# Mapping a Nanobody Interface on NqrF, One Mutation at a Time

The target is subunit F of the Na(+)-translocating NADH-quinone reductase from Negativicutes, possibly just one domain of it. The full enzyme is a bacterial respiratory complex that pumps sodium ions as it passes electrons from NADH to quinone.

Target sequence: MPQLMTKEEIHEFGLQILSRYLEANAYEIEMMHPNMQMFPHIIAKKNGQLVFIIAATDVYPNKGSFADSEKAALLENAAKFDAQAACAYLGIANAAGAKAKDKELCGKAYKNANFLTDFGGLEFIYFKD

The binder is a nanobody, a single antibody domain that makes contact mainly through three loops, CDR1, CDR2 and CDR3.

Starting nanobody: QVQLVESGGGLVQAGGSLRLSCTASGYSLSINSMAWYRQAPGKERELVAAILKDGGTIYADSVKGRFTISRDNTKNTVSLQMDSLKPEDTAVYYCNAFLRGGRSGLYDFFWGQGTQVTVSS

Co-folded model of the target and the binder:
């Protein structure tokens, strides 16, 4: 019997997608923490520069997002380590729904389903003036 | 399966020193990133120091120059030498280990149960 993934399972799946992207783009993943509430979710390094990353993943038709307060918290934390801060916003859709052109099924994040992913890369954030 | 056991916490006066240890069973520490986190009452758990996969170390600004993370490969132990302790360092300290390519195919991570550090003025 198919069960939907929990929010935590969707988050962990999104971190797997993000880690493959990071490795394909010459980042080395130094630490990963799948607890949604524990920022950062990933510490990565590229060319000697640390990057603190938070990731949010949601299911079709939605995409992950963060509040301004969450981004500010990441920036403050990253500054303590001379690290850059970045957000990753991911979307997933049930691939069987896409194949069948069935929008409702696209939004069914069943365990063990295949997924299409929507991820546009890291969005680096900075302190405002 | 993998267990991390912290030790070395206790009560110390400001300016004093403590050495925390984290002993792992079930995995070799030589291939994992290891870190120390801490959590003060009513606060979020925060990263304090880490030994990274390439052997490099990082430290939170609040502990730079006072704390030293190190690894003893012969004892499967990661240590945190804590010098010039301040009341603000009072927290439960947790060892964390990260292993990429574990049983579930991508990564595993583990927490210890924590050790209390209390710094009195």

Both chains are numbered sequentially as shown, not by an antibody scheme. No binding was measured: the structures and the effects on binding described here all come from a structure prediction model.

The site centers on a target strand running from I29 to H33, with M31 and M32 offering greasy surface and E30 adding charge. Beside it lie L50 on another strand and F81 on a helix, a nonpolar patch, while a separate helix carries Q16 and E23. In the starting model, CDR1 and CDR2 of the nanobody cover E30, L50 and F81, and CDR3 reaches the strand, the helix and the loop residue P34. Each mutation below is made on the reference, meaning the best design so far.

## L52F

Swapping leucine for phenylalanine at position 52, in CDR2, is predicted to strengthen binding, and the variant becomes the new reference. The original L52 touches only the target's E30. F52 still rests there but also reaches M31, K45 and L50. The likely reason is size: the larger aromatic ring covers more of the mostly nonpolar surface within reach.

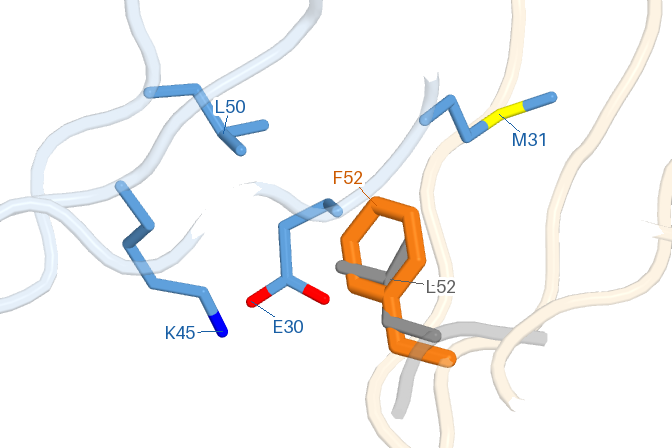
Close-up of L52F, with the old side chain in gray, the new one in orange and the target's E30, M31, K45 and L50 in blue. In every panel, a dashed line is a polar contact in that particular model; the description keeps to bonds found in a majority of the models.

## F52M

Methionine in place of the new phenylalanine is predicted to weaken binding, so F52 stays. M52 is nonpolar too, but in the model it keeps only the contact with the target's E30 and gives up M31, K45 and L50. Nearby, the nanobody's D54 loses its salt bridge with K45, and I58 no longer touches F81. Methionine's slimmer side chain probably fills this space less well than a ring.

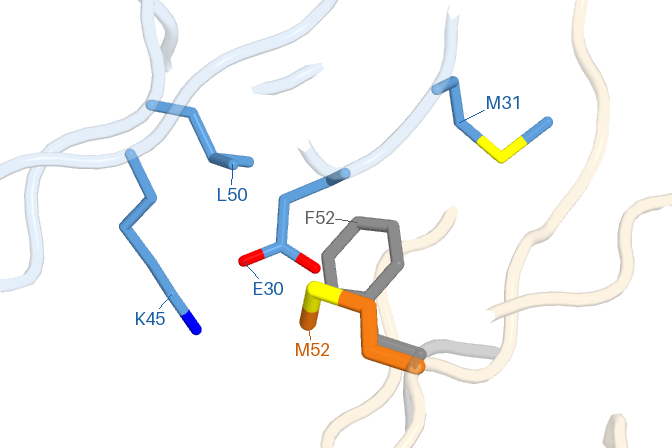
Close-up of F52M, showing the target's E30, M31, K45 and L50.

## S33H

Histidine for serine at position 33, in CDR1, is predicted to weaken binding by a large margin, and the reference is unchanged. S33 is a small residue whose side chain hydrogen-bonds to the backbone of the target's E30. The model cannot settle on a placement for the histidine that replaces it, so no contact can be credited to it. One plausible reading is that the bulkier ring does not fit where serine did.

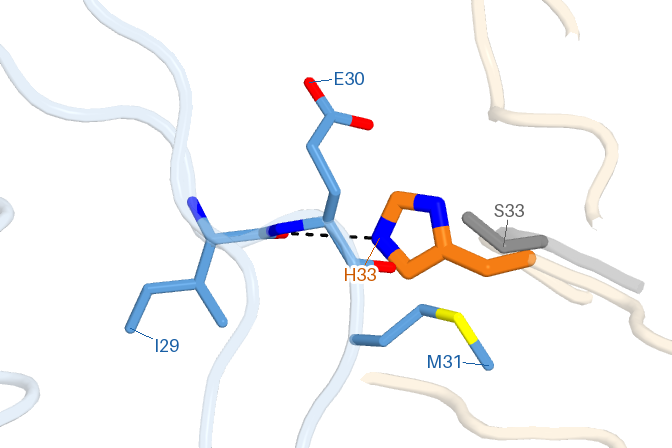
Close-up of S33H, showing the target's I29, E30 and M31.

## I58L

Moving from isoleucine to leucine at position 58, in CDR2, is predicted to make almost no difference to binding, and I58 is kept. Both side chains sit against the target's L50 and F81. That is unsurprising, since the two residues are equally greasy and nearly identical in size, differing only in where they branch.

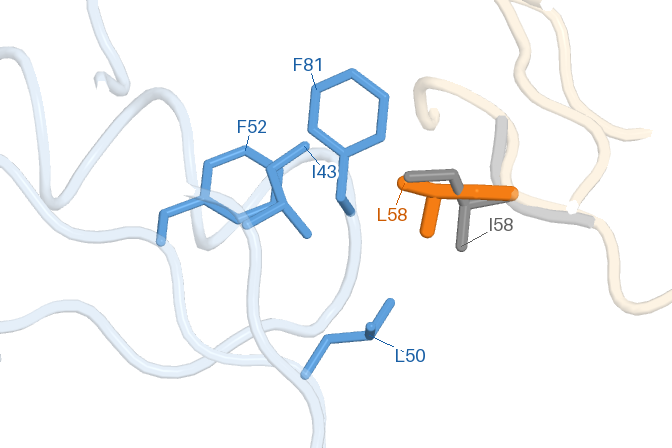
Close-up of I58L, showing the target's I43, L50 and F81 along with the nanobody's own F52.

## F52Y

Tyrosine at position 52 is predicted to weaken binding greatly, and the reference keeps F52. The mutation adds a single hydroxyl to the ring, yet the model no longer places the side chain with any certainty. F52's contacts with the target's E30, M31, K45 and L50 therefore cannot be assumed to survive. A polar group may be unwelcome in this largely nonpolar spot, but the contacts do not explain why the predicted loss is so big.

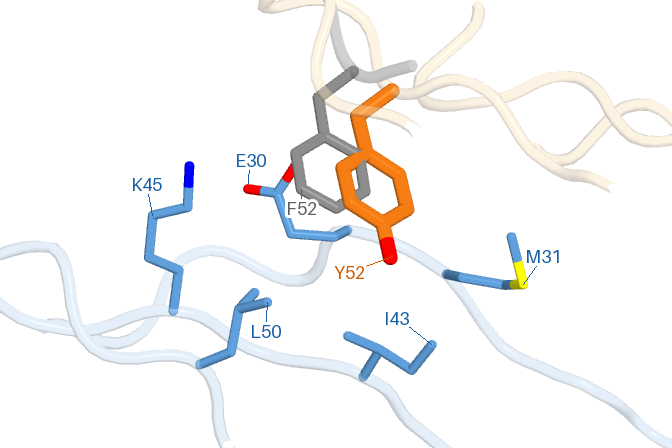
Close-up of F52Y, showing the target's E30, M31, I43, K45 and L50.

## F52T

Threonine at position 52 is predicted to weaken binding, and F52 again remains. T52 is left with no more than a marginal contact with the target's E30, and the nanobody's D54 loses its salt bridge with K45. In CDR3, F109 picks up contacts with the target's M32 and H33, which evidently do not make up the difference. Threonine is probably too short to cover the surface that phenylalanine reaches.

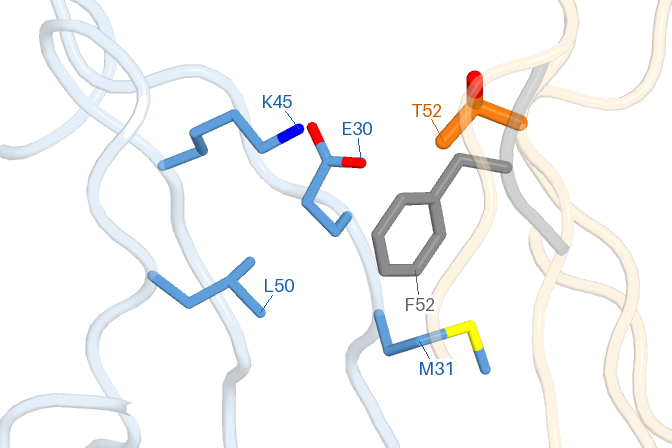
Close-up of F52T, showing the target's E30, M31, K45 and L50.

## I58M

Methionine at position 58 is predicted to leave binding about where it was, so the reference does not change. M58 keeps both target contacts, L50 and F81, and also touches the nanobody's own F52. Like leucine, methionine is nonpolar and of moderate size, which seems to be enough to satisfy this patch.

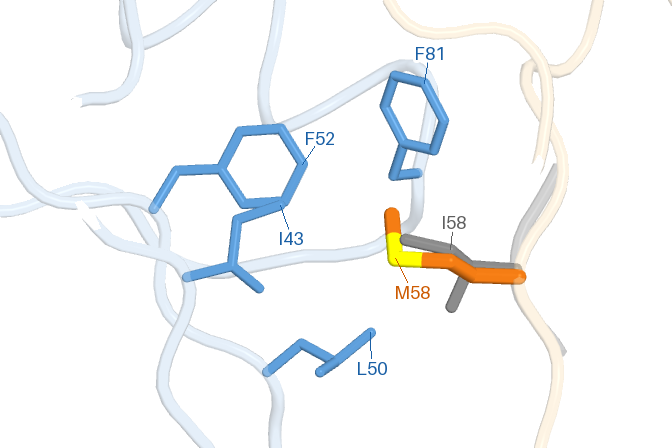
Close-up of I58M, showing the target's I43, L50 and F81 along with the nanobody's own F52.

## I58W

Tryptophan at position 58 is predicted to weaken binding severely, and I58 stays. Where isoleucine sits against the target's L50 and F81, the model finds no dependable position for the tryptophan. It is the largest of the natural side chains, so crowding is a reasonable inference, even though a nonpolar neighborhood might seem to invite it.

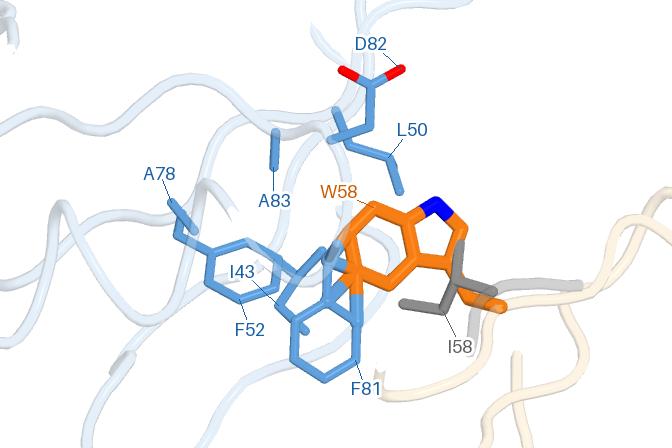
Close-up of I58W, showing the target's L50, F81 and neighboring residues I43, A78, D82 and A83, plus the nanobody's own F52.

## I58Y

Tyrosine at position 58 is predicted to weaken binding, though less drastically than tryptophan, and the reference stands. Y58 still touches the target's L50 and F81, so the direct contacts look intact. What changes is nearby: the nanobody's F52 lets go of L50, while F109 gains a contact with M32. Tyrosine's extra bulk may be disturbing its neighbor F52.

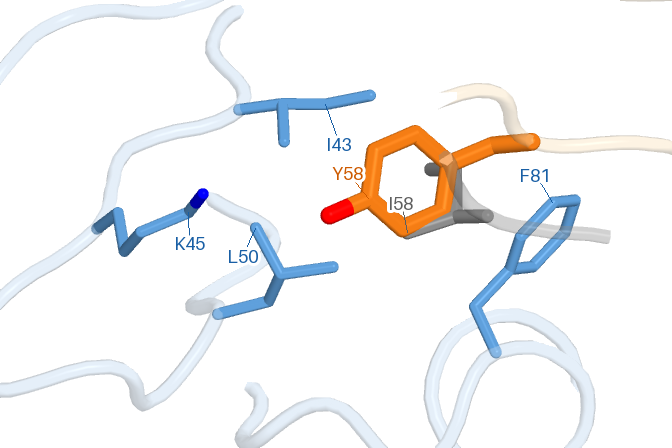
Close-up of I58Y, showing the target's I43, K45, L50 and F81.

## I58R

Arginine at position 58 is predicted to weaken binding by a wide margin, and the isoleucine is retained. The model gives the arginine no reliable placement, so the contacts with the target's L50 and F81 cannot be counted on. A positive charge is a poor match for two nonpolar partners, which is probably much of the problem.

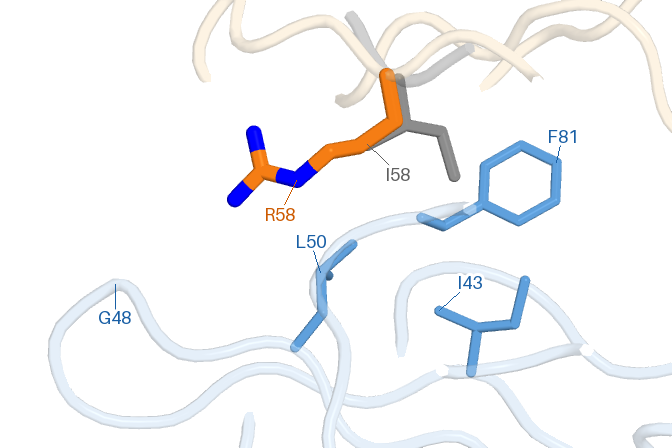
Close-up of I58R, showing the target's I43, G48, L50 and F81.

## S33G

Glycine at position 33 is predicted to have little effect on binding, and S33 stays in the reference. Having no side chain, G33 cannot make serine's hydrogen bond to the backbone of the target's E30, and only slight contact with E30 and M31 remains. The surroundings shift as well: the nanobody's Y37 loses its contacts with M31 and H33, while F109 gains M32 and H33. Serine's hydrogen bond thus appears to be worth little overall, or its loss is offset elsewhere. Set beside the histidine variant, this suggests that bulk matters more here than the lost bond.

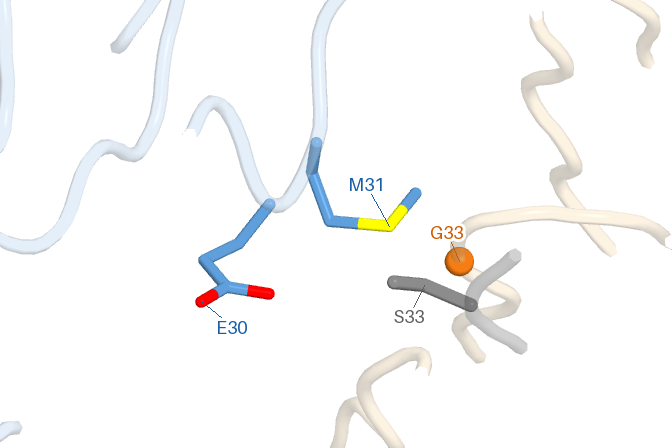
Close-up of S33G, showing the target's E30 and M31.

## F109D

Aspartate for phenylalanine at position 109, in CDR3, is predicted to strengthen binding, and L52F/F109D becomes the new reference. F109 rests on the target's P34. D109 keeps that contact and adds a hydrogen bond to H33, a polar partner that phenylalanine cannot engage in this way. The gain comes despite losses elsewhere: the nanobody's D54 gives up its salt bridge with K45 and now lies near E28, a like charge, and Y37 no longer touches M31. The new bond to H33 is the likeliest source of the improvement.

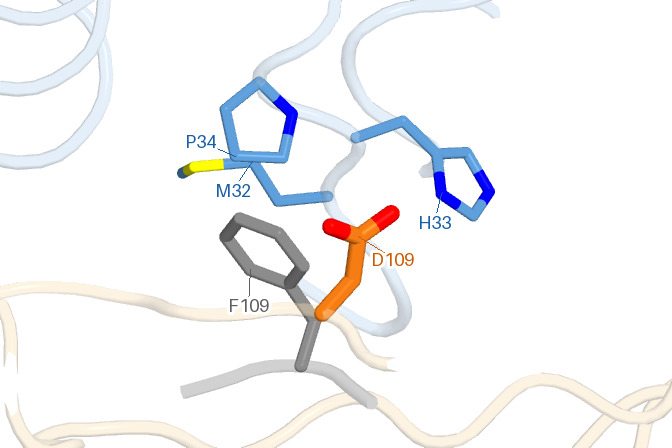
Close-up of F109D, showing the target's M32, H33 and P34.

## F98N

Asparagine for phenylalanine at position 98, also in CDR3, is predicted to strengthen binding, and L52F/F109D/F98N becomes the reference. F98 spreads over the target's I29, E30, M31 and M32. N98 touches only M31, but its side chain hydrogen-bonds to the backbone of M32.

The rest of CDR3 changes too. R103 forms a salt bridge with the target's E12, and the backbones of S104 and G105 hydrogen-bond to Q16 and S19. Against that, Y107 loses a hydrogen bond to E23 and F52 loses its contact with L50. D54 is also no longer close to E28. The smaller, polar residue may let the loop settle closer to the helix, but the model does not show which of these changes matters most.

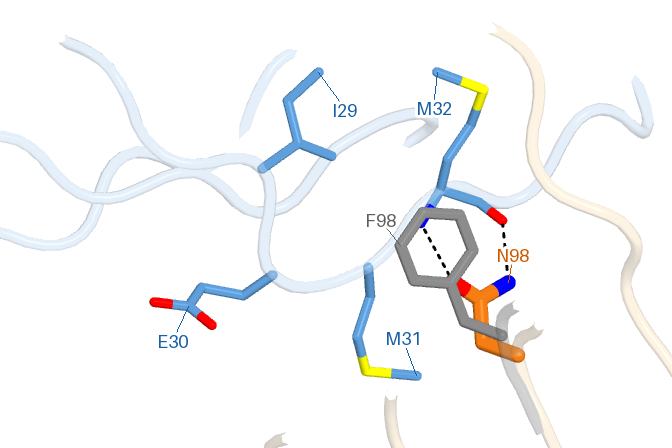
Close-up of F98N, showing the target's I29, E30, M31 and M32.

## D109N

Asparagine in place of aspartate at position 109 is predicted to leave binding essentially the same, so D109 is kept. N109 retains the hydrogen bond to the target's H33 and adds one to the backbone of M32, but loses contact with P34. The nanobody's D54 again ends up near the like-charged E28. Since the neutral side chain does about as well, hydrogen bonding probably matters more here than negative charge.

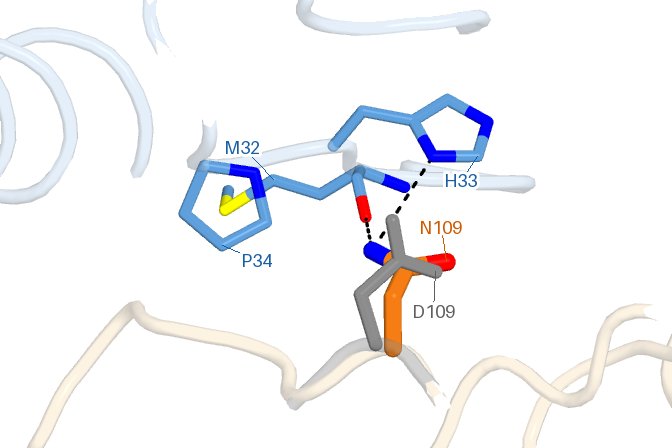
Close-up of D109N, showing the target's M32, H33 and P34.

## Y107W

Tryptophan for tyrosine at position 107, in CDR3, is predicted to bring no clear change in binding, and Y107 stays. Tyrosine touches the target's I29 and M32, and its side chain hydrogen-bonds to the backbone of I29. W107 gives up that bond but spreads across I29, E30, M31 and M32. Elsewhere, F52 regains L50 while R103 loses its salt bridge with E12. Wider aromatic coverage seems to be traded for polar contacts at roughly even value.

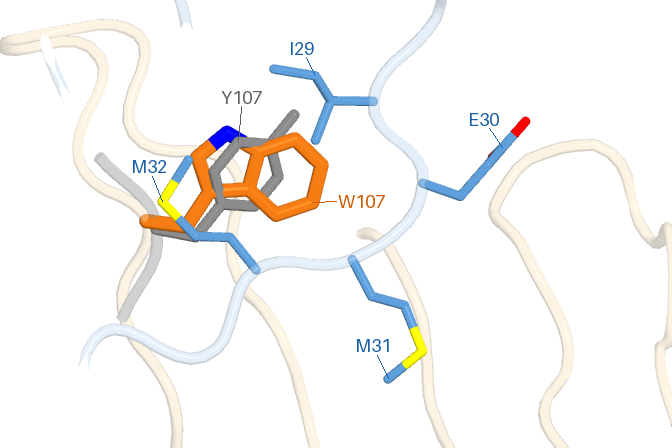
Close-up of Y107W, showing the target's I29, E30, M31 and M32.

## R100A

Alanine for arginine at position 100, in CDR3, is predicted to bind about as well as the reference, which keeps R100. The arginine forms a salt bridge with the target's E23; the alanine makes no lasting contact with the target at all. D54 also moves near E28, a like charge. Losing a salt bridge without a visible penalty suggests that this one contributes little, perhaps because freeing both charges from water offsets much of what the pairing gains.

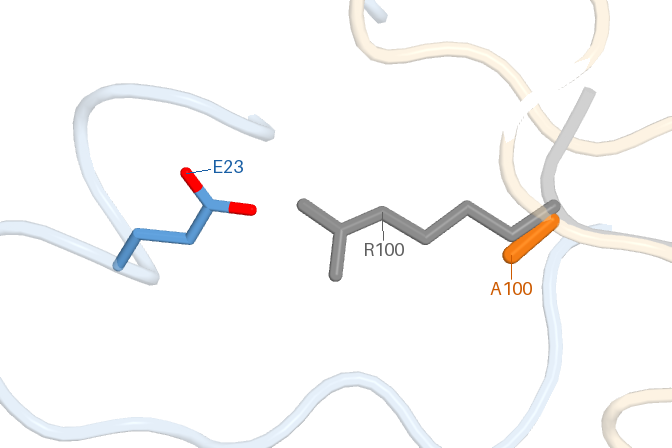
Close-up of R100A, showing the target's E23.

## The best design

The best design is L52F/F109D/F98N, predicted to bind far more strongly than the starting nanobody.

Final sequence: QVQLVESGGGLVQAGGSLRLSCTASGYSLSINSMAWYRQAPGKERELVAAIFKDGGTIYADSVKGRFTISRDNTKNTVSLQMDSLKPEDTAVYYCNANLRGGRSGLYDDFWGQGTQVTVSS

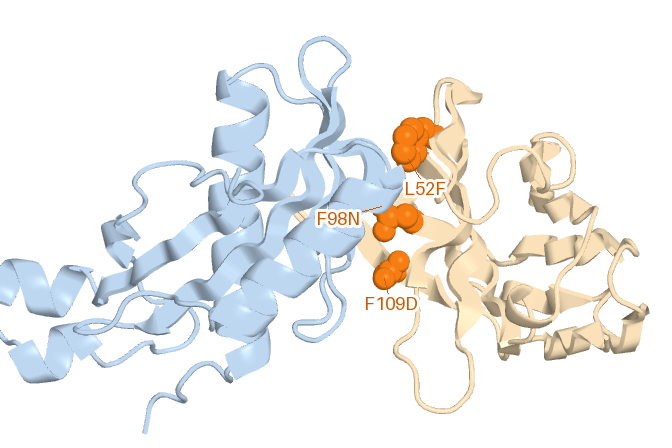
The whole final complex, with the target in pale blue, the nanobody in pale orange and the side chains that differ from the start shown as orange spheres.

## What this target wants from a binder

The predictions favor a binder that matches each part of this surface with a different kind of side chain.

Over the target's E30 and M31, position 52 calls for phenylalanine. Leucine, methionine and threonine are all predicted to be weaker, and tyrosine much weaker, so neither a smaller side chain nor a more polar ring is a safe substitute.

Against L50 and F81, position 58 needs a nonpolar side chain of moderate size. Isoleucine, leucine and methionine are nearly interchangeable there. Tyrosine costs some predicted binding, and tryptophan and arginine cost a great deal.

Facing E30 from CDR1, position 33 should stay small. Serine and glycine perform alike, while histidine is strongly disfavored.

Along the strand from I29 to H33, CDR3 does better with some polar side chains than with aromatics alone. At position 109, aspartate or asparagine can hydrogen-bond to H33. At position 98, asparagine is preferred to phenylalanine, though its own bond to M32 cannot be separated from the new contacts that R103, S104 and G105 make with the helix. Position 107 still suits an aromatic, with tyrosine and tryptophan about equal.

Charge deserves some caution. The salt bridge between R100 and E23 looks dispensable, and the final model leaves the nanobody's D54 close to E30, another acid. No mutation at position 54 was tried, so whether a neutral or positive residue would do better there remains an open question.